Designing a nanobody against a bacterial VapC toxin

Our target is a VapC family toxin from a bacterial type II toxin-antitoxin system. The site is a patch of helices and adjoining loops, where hydrophobic side chains lie among polar and charged ones. All the structures and binding effects we discuss are computed predictions, and none is an experimental result.

Here is the target: MIILDTHTLIWFIMNDVKLSNNAKKLVVSSEAVFVSVATLWEIAIKMSIGKLSLDGDFDDLFPAQLLANELKVLPIHVDHLSQVSQLPLHHRDPFDRLIIAQGMVENMPIISRDAAFDAYPVKRIW

And here is the starting nanobody: QVQLQQSGGGLVQAGGSLRLSCAASGRLFGILSTGWFRQAPGKEREFVGGIDSTSRTATYADSVRGRFTISRDDAKATVYLQMNSLKPEDTAVYYCATTLQGTPLSLQEEYLIWGQGTQVTVSS

Folding the sequences together gives this model.
């Protein structure tokens, strides 16, 4: 079971060359692949403020992309938030901090290019 | 855990036929394209043909066009390579592999998951 960070999801959907071949292989070969509600929230915000442009509106893309790629949505639980409240400030992005906390609590590897995740007791794969 | 399981190879006389199967286990069969490659002894692996998951259009190498047919069965998550009018030159280990849709099917380096290989031997 693995969880994608926000950039990994975007690059997978767009078939972007920035996505490593190892990451592609893990997404297609894993029995379960999760996307956090935090990732979907970050995407919605970035689209609303013009920082992210995709081929279509959020409502057109994300239900379809989650279904087509068989991606499971990981909800935010109180114990995830409890973990966030205790995280050292090595990484300041609130969305990434929540994804890190979820990876820790759920014992899931995170597919991420961001080496800053390595400051935390979570398995990062790229 | 095996993601692509191949079957259907063997020994056949020239002019004969074989059907190879590539059964996928796991997610995403519907959006993954499949390619077939082969490697004869002492030669580099070469593209045979592939089928795009979205368009369902098959593409073939010139050496097999008109003799080989690729089809897919979504219910069984299986891609088939039907090989007709076999020649001794078709003798090789045949591999199926998968890549993301929209990737050029002949680009071997873009394939992510490979089957274990199936021997095809065509006797004269």
């Amino acid at each position: 079971m693995i969880i994608l960070d926000t950039h990994t999801l975007i690059w997978f959907i767009m078939n972007d060359v920035k996505l490593s071949n190892n990451a592609k292989k893990l997404v297609v070969s894993s029995e379960a692949v999760f996307v956090s509600v935090a990732t979907l929230w970050e995407i919605a915000i970035k689209m609303s403020i013009g920082k992210l442009s995709l081929d279509g509106d959020f409502d057109d893309l994300f239900p379809a992309q989650l279904l087509a790629n068989e991606l499971k949505v990981l909800p935010i639980h109180v114990d995830h938030l409890s973990q966030v409240s205790q995280l050292p400030l090595h990484h300041r992005d609130p969305f990434d901090r929540l994804i890190i906390a979820q990876g820790m609590v759920e014992n899931m590897p995170i597919i991420s290019r961001d080496a800053a995740f390595d400051a935390y007791p979570v398995k990062r794969i790229w | 855990q095996v993601q692509l399981q191949q079957s259907g190879g063997g020994l056949v006389q020239a002019g004969g036929s074989l059907r190879l199967s590539c059964a996928a286990s796991g997610r995403l069969f519907g959006i993954l394209s499949t390619g077939w490659f082969r490697q004869a002894p002492g030669k580099e692996r070469e593209f045979v043909g592939g089928i795009d998951s979205t368009s369902r259009t098959a593409t073939y190498a010139d050496s097999v066009r008109g003799r080989f047919t690729i089809s897919r069965d979504d219910a069984k998550a299986t891609v088939y390579l039907q090989m007709n009018s076999l020649k001794p030159e078709d003798t090789a280990v045949y591999y199926c592999a998968t890549t993301l849709q929209g990737t050029p099917l002949s680009l071997q380096e873009e394939y992510l998951i490979w089957g274990q290989g199936t021997q095809v031997t065509v006797s004269s």

We number each chain sequentially, without an antibody scheme. In the binder's CDR1 loop, R27 hydrogen-bonds to the backbone of target V27, S30 and N69 and lies against E31 and V33. Binder L28 touches target V28, N69 and E70, and binder L32 touches that same valine. In the binder's CDR3, L100 meets target F12 and K24, and L112 meets target K24 and V28. Each design edits the best binder so far, which we call the baseline.

Design 1. Carrying L100W, the nanobody is predicted to be a weaker binder than the baseline. The CDR3 leucine rests against target F12 and K24. With the bulkier tryptophan, the binder cannot be placed reliably, so we have no new contacts to explain the loss.

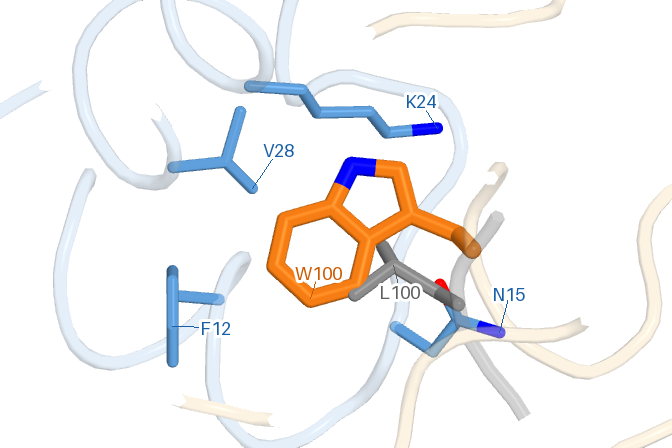
L100W near target F12, N15, K24 and V28, with the old side chain gray, the new one orange and the target's residues blue. Each close-up shows one of several predicted models, with close polar atoms joined by dashes; the description keeps to bonds found in a majority of the models.

Design 2. We set the L112V variant against the baseline, and its computed binding is inferior. This CDR3 leucine reaches target K24 and V28. Valine is also hydrophobic but shorter, and may fall short of them, although the variant's position is too uncertain to tell.

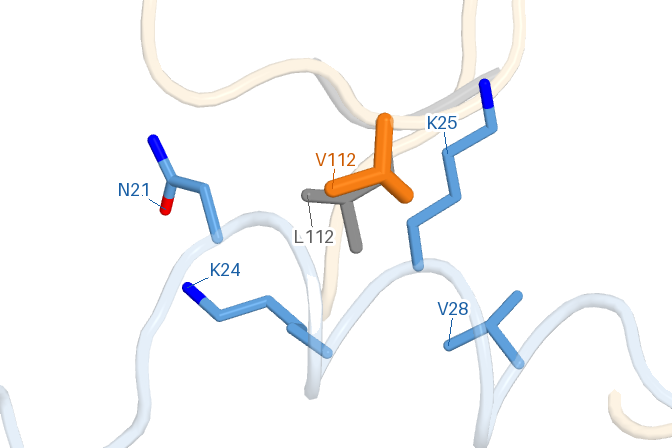
L112V beside target N21, K24, K25 and V28.

Design 3. What happens with L112P is that predicted binding goes down. No dependable complex emerges. Proline restricts the backbone and lacks leucine's reach toward target K24 and V28, and either could matter. We keep the leucine.

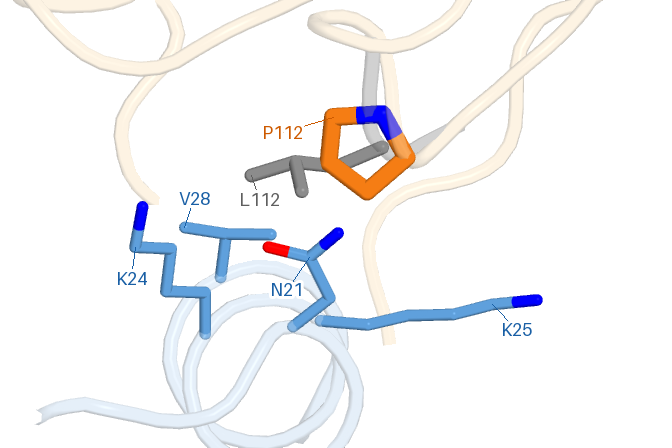
L112P laid onto the earlier design's pose, with target N21, K24, K25 and V28.

Design 4. We assess R27F, and the modelled binder underperforms the baseline. Arginine donates hydrogen bonds from CDR1 to the target's backbone at V27, S30 and N69, which a phenyl ring cannot do. That is a likely cause, though we have no trustworthy structure of the variant.

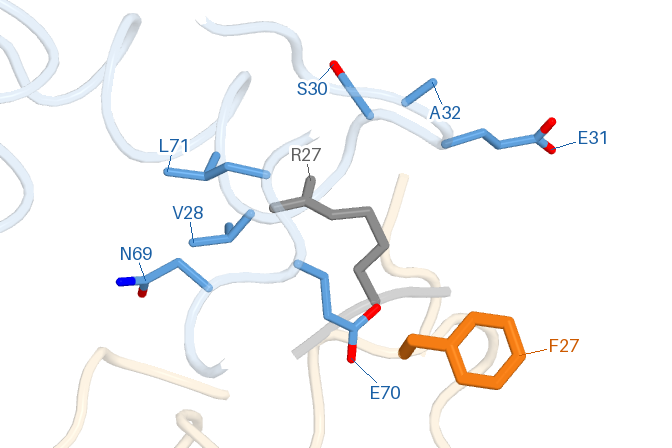
R27F overlaid on the earlier pose, near target V28, S30, E31, N69 and E70.

Design 5. The binder with T99V is expected to bind less well than the baseline. This CDR3 threonine has no lasting contact with the target, and swapping its hydroxyl for a methyl leaves the binding geometry unresolved. The contacts do not explain this result.

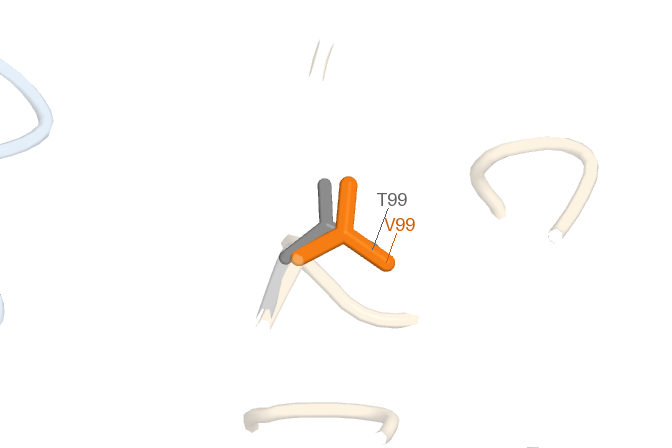
T99V overlaid on the earlier pose, with no target residue close enough to draw.

Design 6. Now L28F, and its predicted consequence for complex formation: about no difference. The binder shifts. Where leucine meets target V28, N69 and E70, the ring meets F12, V27, N69 and L71, and the residue's backbone hydrogen bond moves from target E70 to N69. Binder Q1 and V2 gain backbone bonds to the target, but binder R27 loses its bond to target N69, and binder L100 leaves target F12. These changes seem to cancel, and the baseline stays.

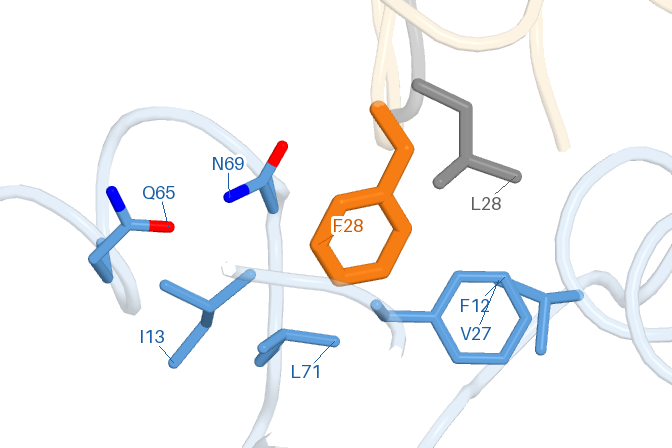
L28F with the old binder laid onto the new pose, near target F12, V27, N69 and L71.

Design 7. Carrying L28P, the nanobody is expected to be a weaker binder than the baseline. Proline lacks a backbone NH and has little reach, so it may disturb both leucine's backbone hydrogen bond to target E70 and its packing. We can only infer this, since the variant has no well-defined placement.

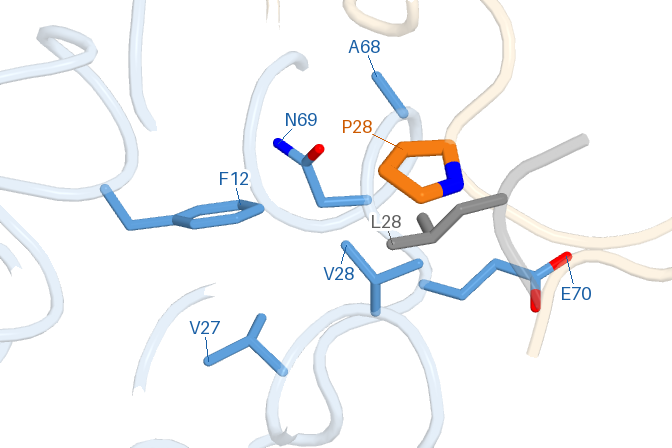
L28P among target F12, V27, V28, A68, N69 and E70.

Design 8. The variant combining I31R, T99V and L100W is set against the baseline, and its predicted binding is superior. In CDR1, isoleucine only grazes target A68 and N69, whereas the long, polar arginine hydrogen-bonds to N69. Binder position 99 still makes no regular contact. Tryptophan keeps target F12, trades K24 for V28 and adds a hydrogen bond to N15. Meanwhile, binder R27 gives up target S30 and E31 and gains a salt bridge with E70, and binder E110 bonds to target N21. This design alone cannot divide the credit, and all three edits enter the new baseline.

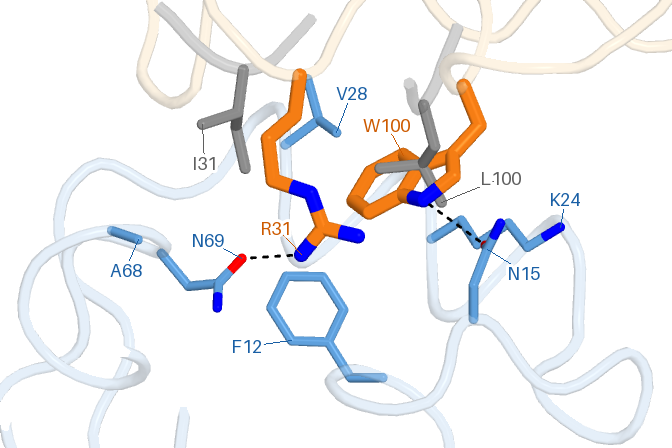
L100W and I31R with target F12, N15, K24, V28, A68 and N69.

Design 9. What happens with the reversal W100L is that computed binding roughly stays put. Leucine returns to target F12 and K24. The bond to target N15 and the salt bridge to E70 disappear, while hydrogen bonds form with target S29, S30 and E31. So tryptophan appears dispensable here. Notice that this binder differs from design 5 only by I31R, which suggests that the arginine helps, at least alongside binder V99. The baseline retains W100.

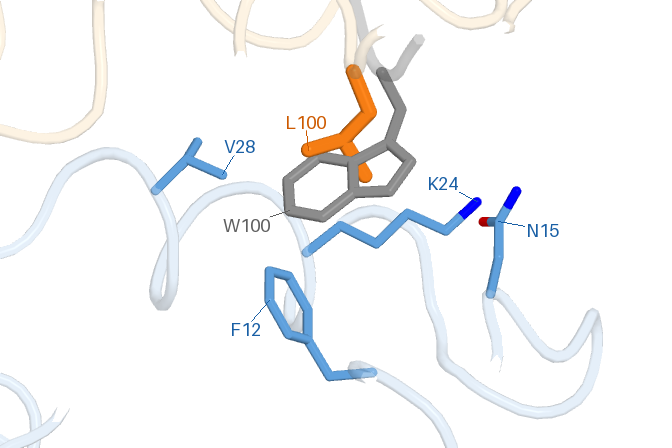
W100L beside target F12, N15, K24 and V28.

Design 10. We assess R31Y, E109L and E110T together, and the binder is predicted to fall far below the baseline. Beforehand, binder R31 hydrogen-bonds to target N69, while in CDR3, E110 bonds to target N21 and E109 just brushes it. Afterward, the complex is poorly defined. Losing those polar contacts or altering the charge could be responsible, but we cannot single out an edit.

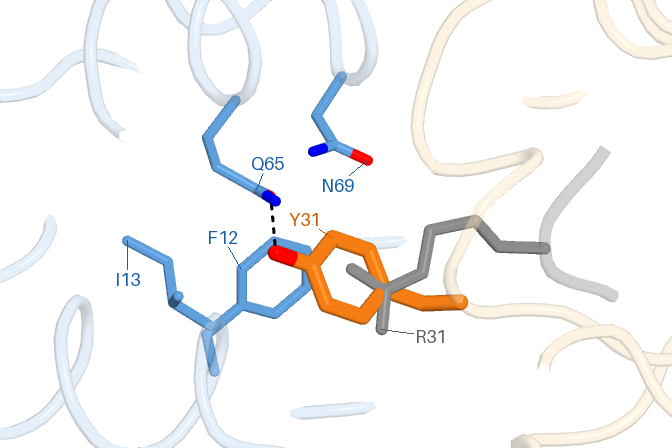
R31Y near target F12, I13, Q65 and N69.

Design 11. The binder with L28V, Q101K and L112F greatly underperforms the baseline in predicted binding. The first edit shortens a leucine lying against target V27, V28, N69 and E70. The second puts a positive charge near target N15, and the third puts a ring where leucine meets target K24. Without a reliable structure, and with the edits made together, the cause stays open.

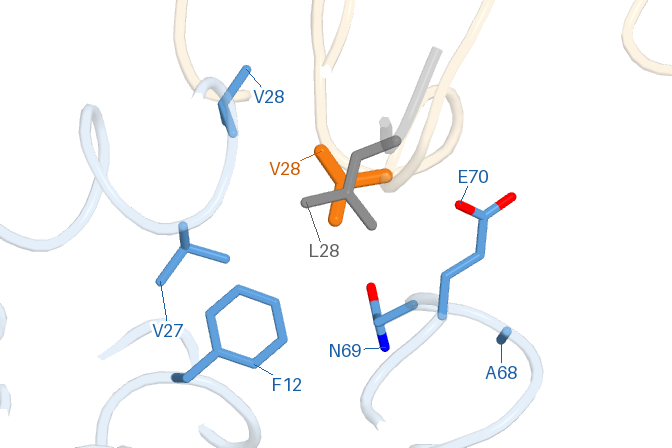
L28V with target F12, V27, V28, A68, N69 and E70.

Design 12. Next is L32N, and its modelled consequence for complex formation: a large loss. This CDR1 leucine covers target V28. Asparagine is similar in size but polar, and a valine side chain offers its amide no hydrogen-bonding partner. The variant finds no convincing fit, and we infer that this hydrophobic contact matters.

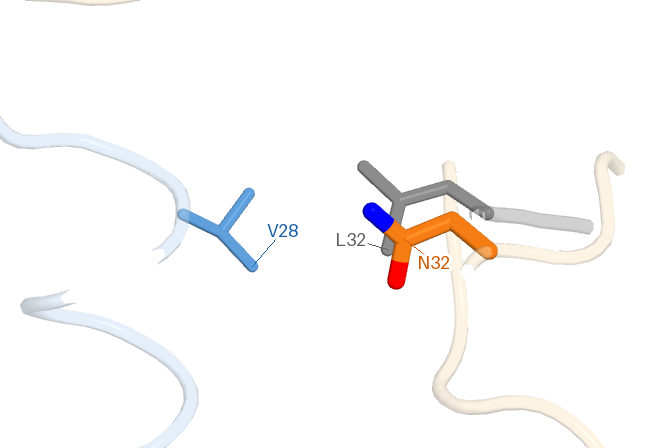
L32N next to target V28.

Design 13. Carrying R27S, the nanobody is predicted to bind more weakly than the baseline. The arginine now bonds to the backbone of target V27, N69 and E70, leans on V33 and pairs with the charge of E70. The variant's placement is uncertain, but serine is short and neutral. Taken with R27F, this suggests that the position needs reach and hydrogen-bond donors together.

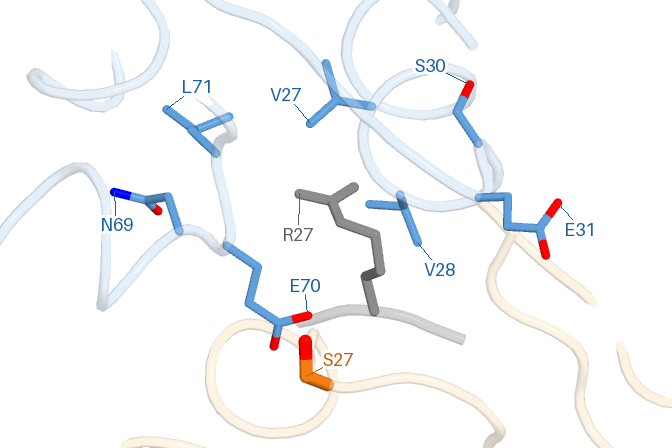
R27S laid onto the earlier pose, near target V27, V28, S30, N69 and E70.

Design 14. We set the I113F variant against the baseline, and its computed binding is far superior. This CDR3 isoleucine only skims target K25 and V28, while phenylalanine settles against both. The larger ring plausibly fills the space beside the valine and the lysine's hydrocarbon stem. Binder R27 also gains a backbone-to-backbone bond with target V28, binder W100 moves from target V28 to V27, and binder L112 releases target K24. We carry F113 forward.

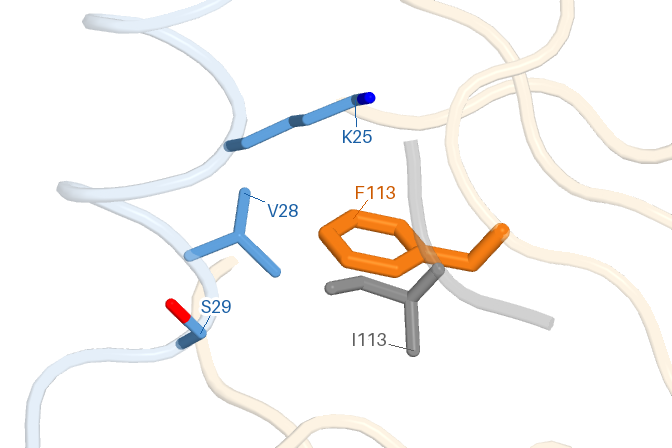
I113F with target K25, V28 and S29.

Design 15. What happens with S53V is that predicted binding goes up. Neither serine nor valine at this CDR2 position stays in touch with the target, so the contacts offer no explanation. An effect on loop shape is possible, but that is conjecture. V53 joins the baseline.

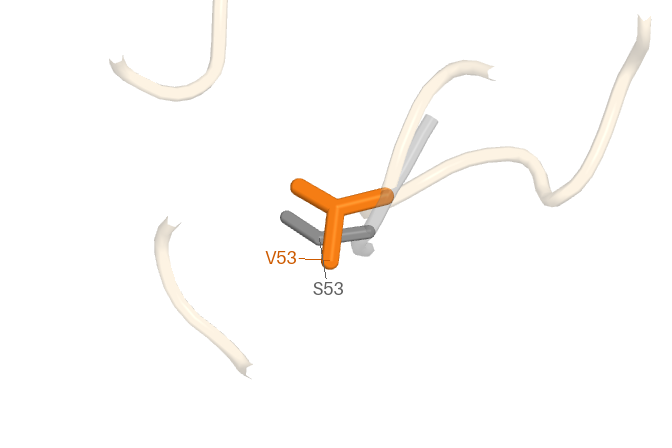
S53V, with no target residue near enough to show.

Design 16. We assess G26Y, and the modelled binder underperforms the baseline. Glycine hardly reaches target V28, and tyrosine lies against it, while binder R31 and W100 also gain packing. But next door in CDR1, R27 loses its packing against target V33 and E70, and L28 loses target V27. The added bulk may unsettle more valuable neighbours, and we keep glycine.

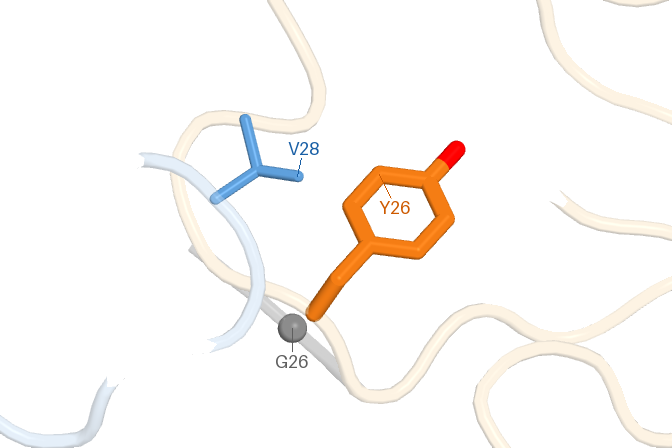
G26Y beside target V28.

Design 17. The binder with L112K is expected to bind far less well than the baseline. By now the leucine rests on target N21 and K25, and lysine holds no consistent contact. Binder F113 also loses target K25, and binder R27 loses its backbone bond with target V28, though binder R31 and W100 gain packing. Repulsion from target K24 and K25 may compound the loss of a hydrophobic side chain.

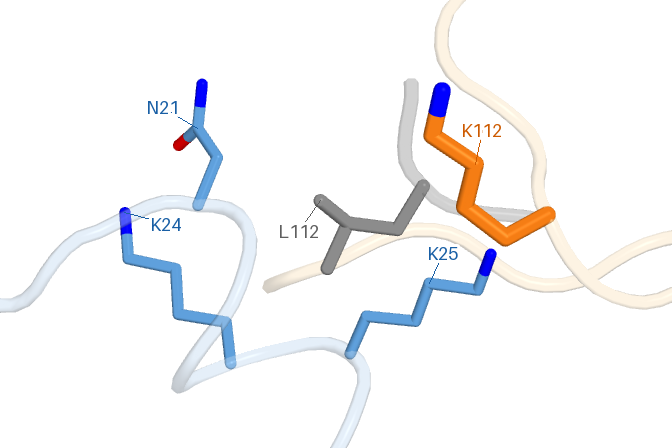
L112K near target N21, K24 and K25.

Design 18. Consider L112V on the present baseline, and its predicted consequence for complex formation: a large loss. Valine keeps target K25 but misses N21. Binder W100 gains target V28, but binder R27 loses its backbone bond to that residue, and binder L28 comes away from target E70. Since valine is uncharged and hydrophobic, leucine's length and shape seem to count too. We keep the leucine.

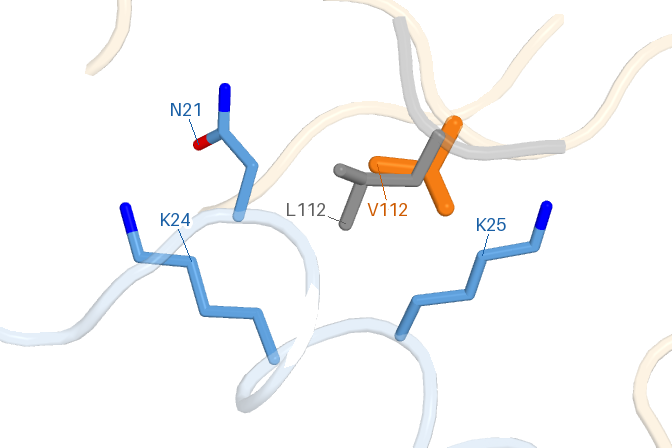
L112V with target N21, K24 and K25.

The best binder overall is design 15, which carries I31R, S53V, T99V, L100W and I113F. It is predicted to bind far better than the starting nanobody, and its interface is modelled with confidence.

Here is its sequence: QVQLQQSGGGLVQAGGSLRLSCAASGRLFGRLSTGWFRQAPGKEREFVGGIDVTSRTATYADSVRGRFTISRDDAKATVYLQMNSLKPEDTAVYYCATVWQGTPLSLQEEYLFWGQGTQVTVSS

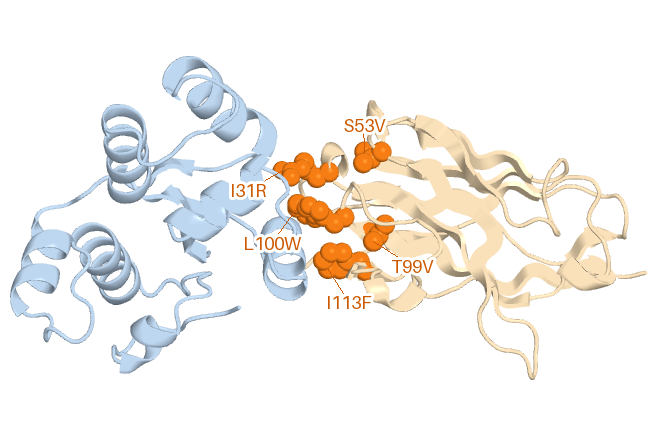
The whole final complex, with the target pale blue, the binder pale orange and the side chains that differ from the start as orange spheres.

So what does this target want? The predictions favor hydrophobic cover over target F12, V27 and V28, supplied by CDR1 and CDR3 and bordered by polar contacts. In the binder's CDR1, they favor arginine at 27, for the target's backbone and E70, and probably arginine at 31, for target N69 and the backbone of F12. Binder position 28 suits leucine, with phenylalanine about as good where it is tried, and position 32 suits leucine against target V28.

In the binder's CDR3, the predictions favor phenylalanine at 113, against target K25, V28 and S29, and leucine at 112, against target N21 and K25. Position 100 accepts tryptophan or leucine over target F12. Binder E110 and the backbone of Q101 hydrogen-bond to target N21 and N15 respectively, though neither residue is tested alone. Valine at binder position 53 is favored without any evident contact.

As for what to avoid in the binder, the predictions argue against removing the arginine at 27, putting proline at 28 or 112, making 32 polar, shortening 112 or giving it a positive charge, and crowding 26 with a large ring.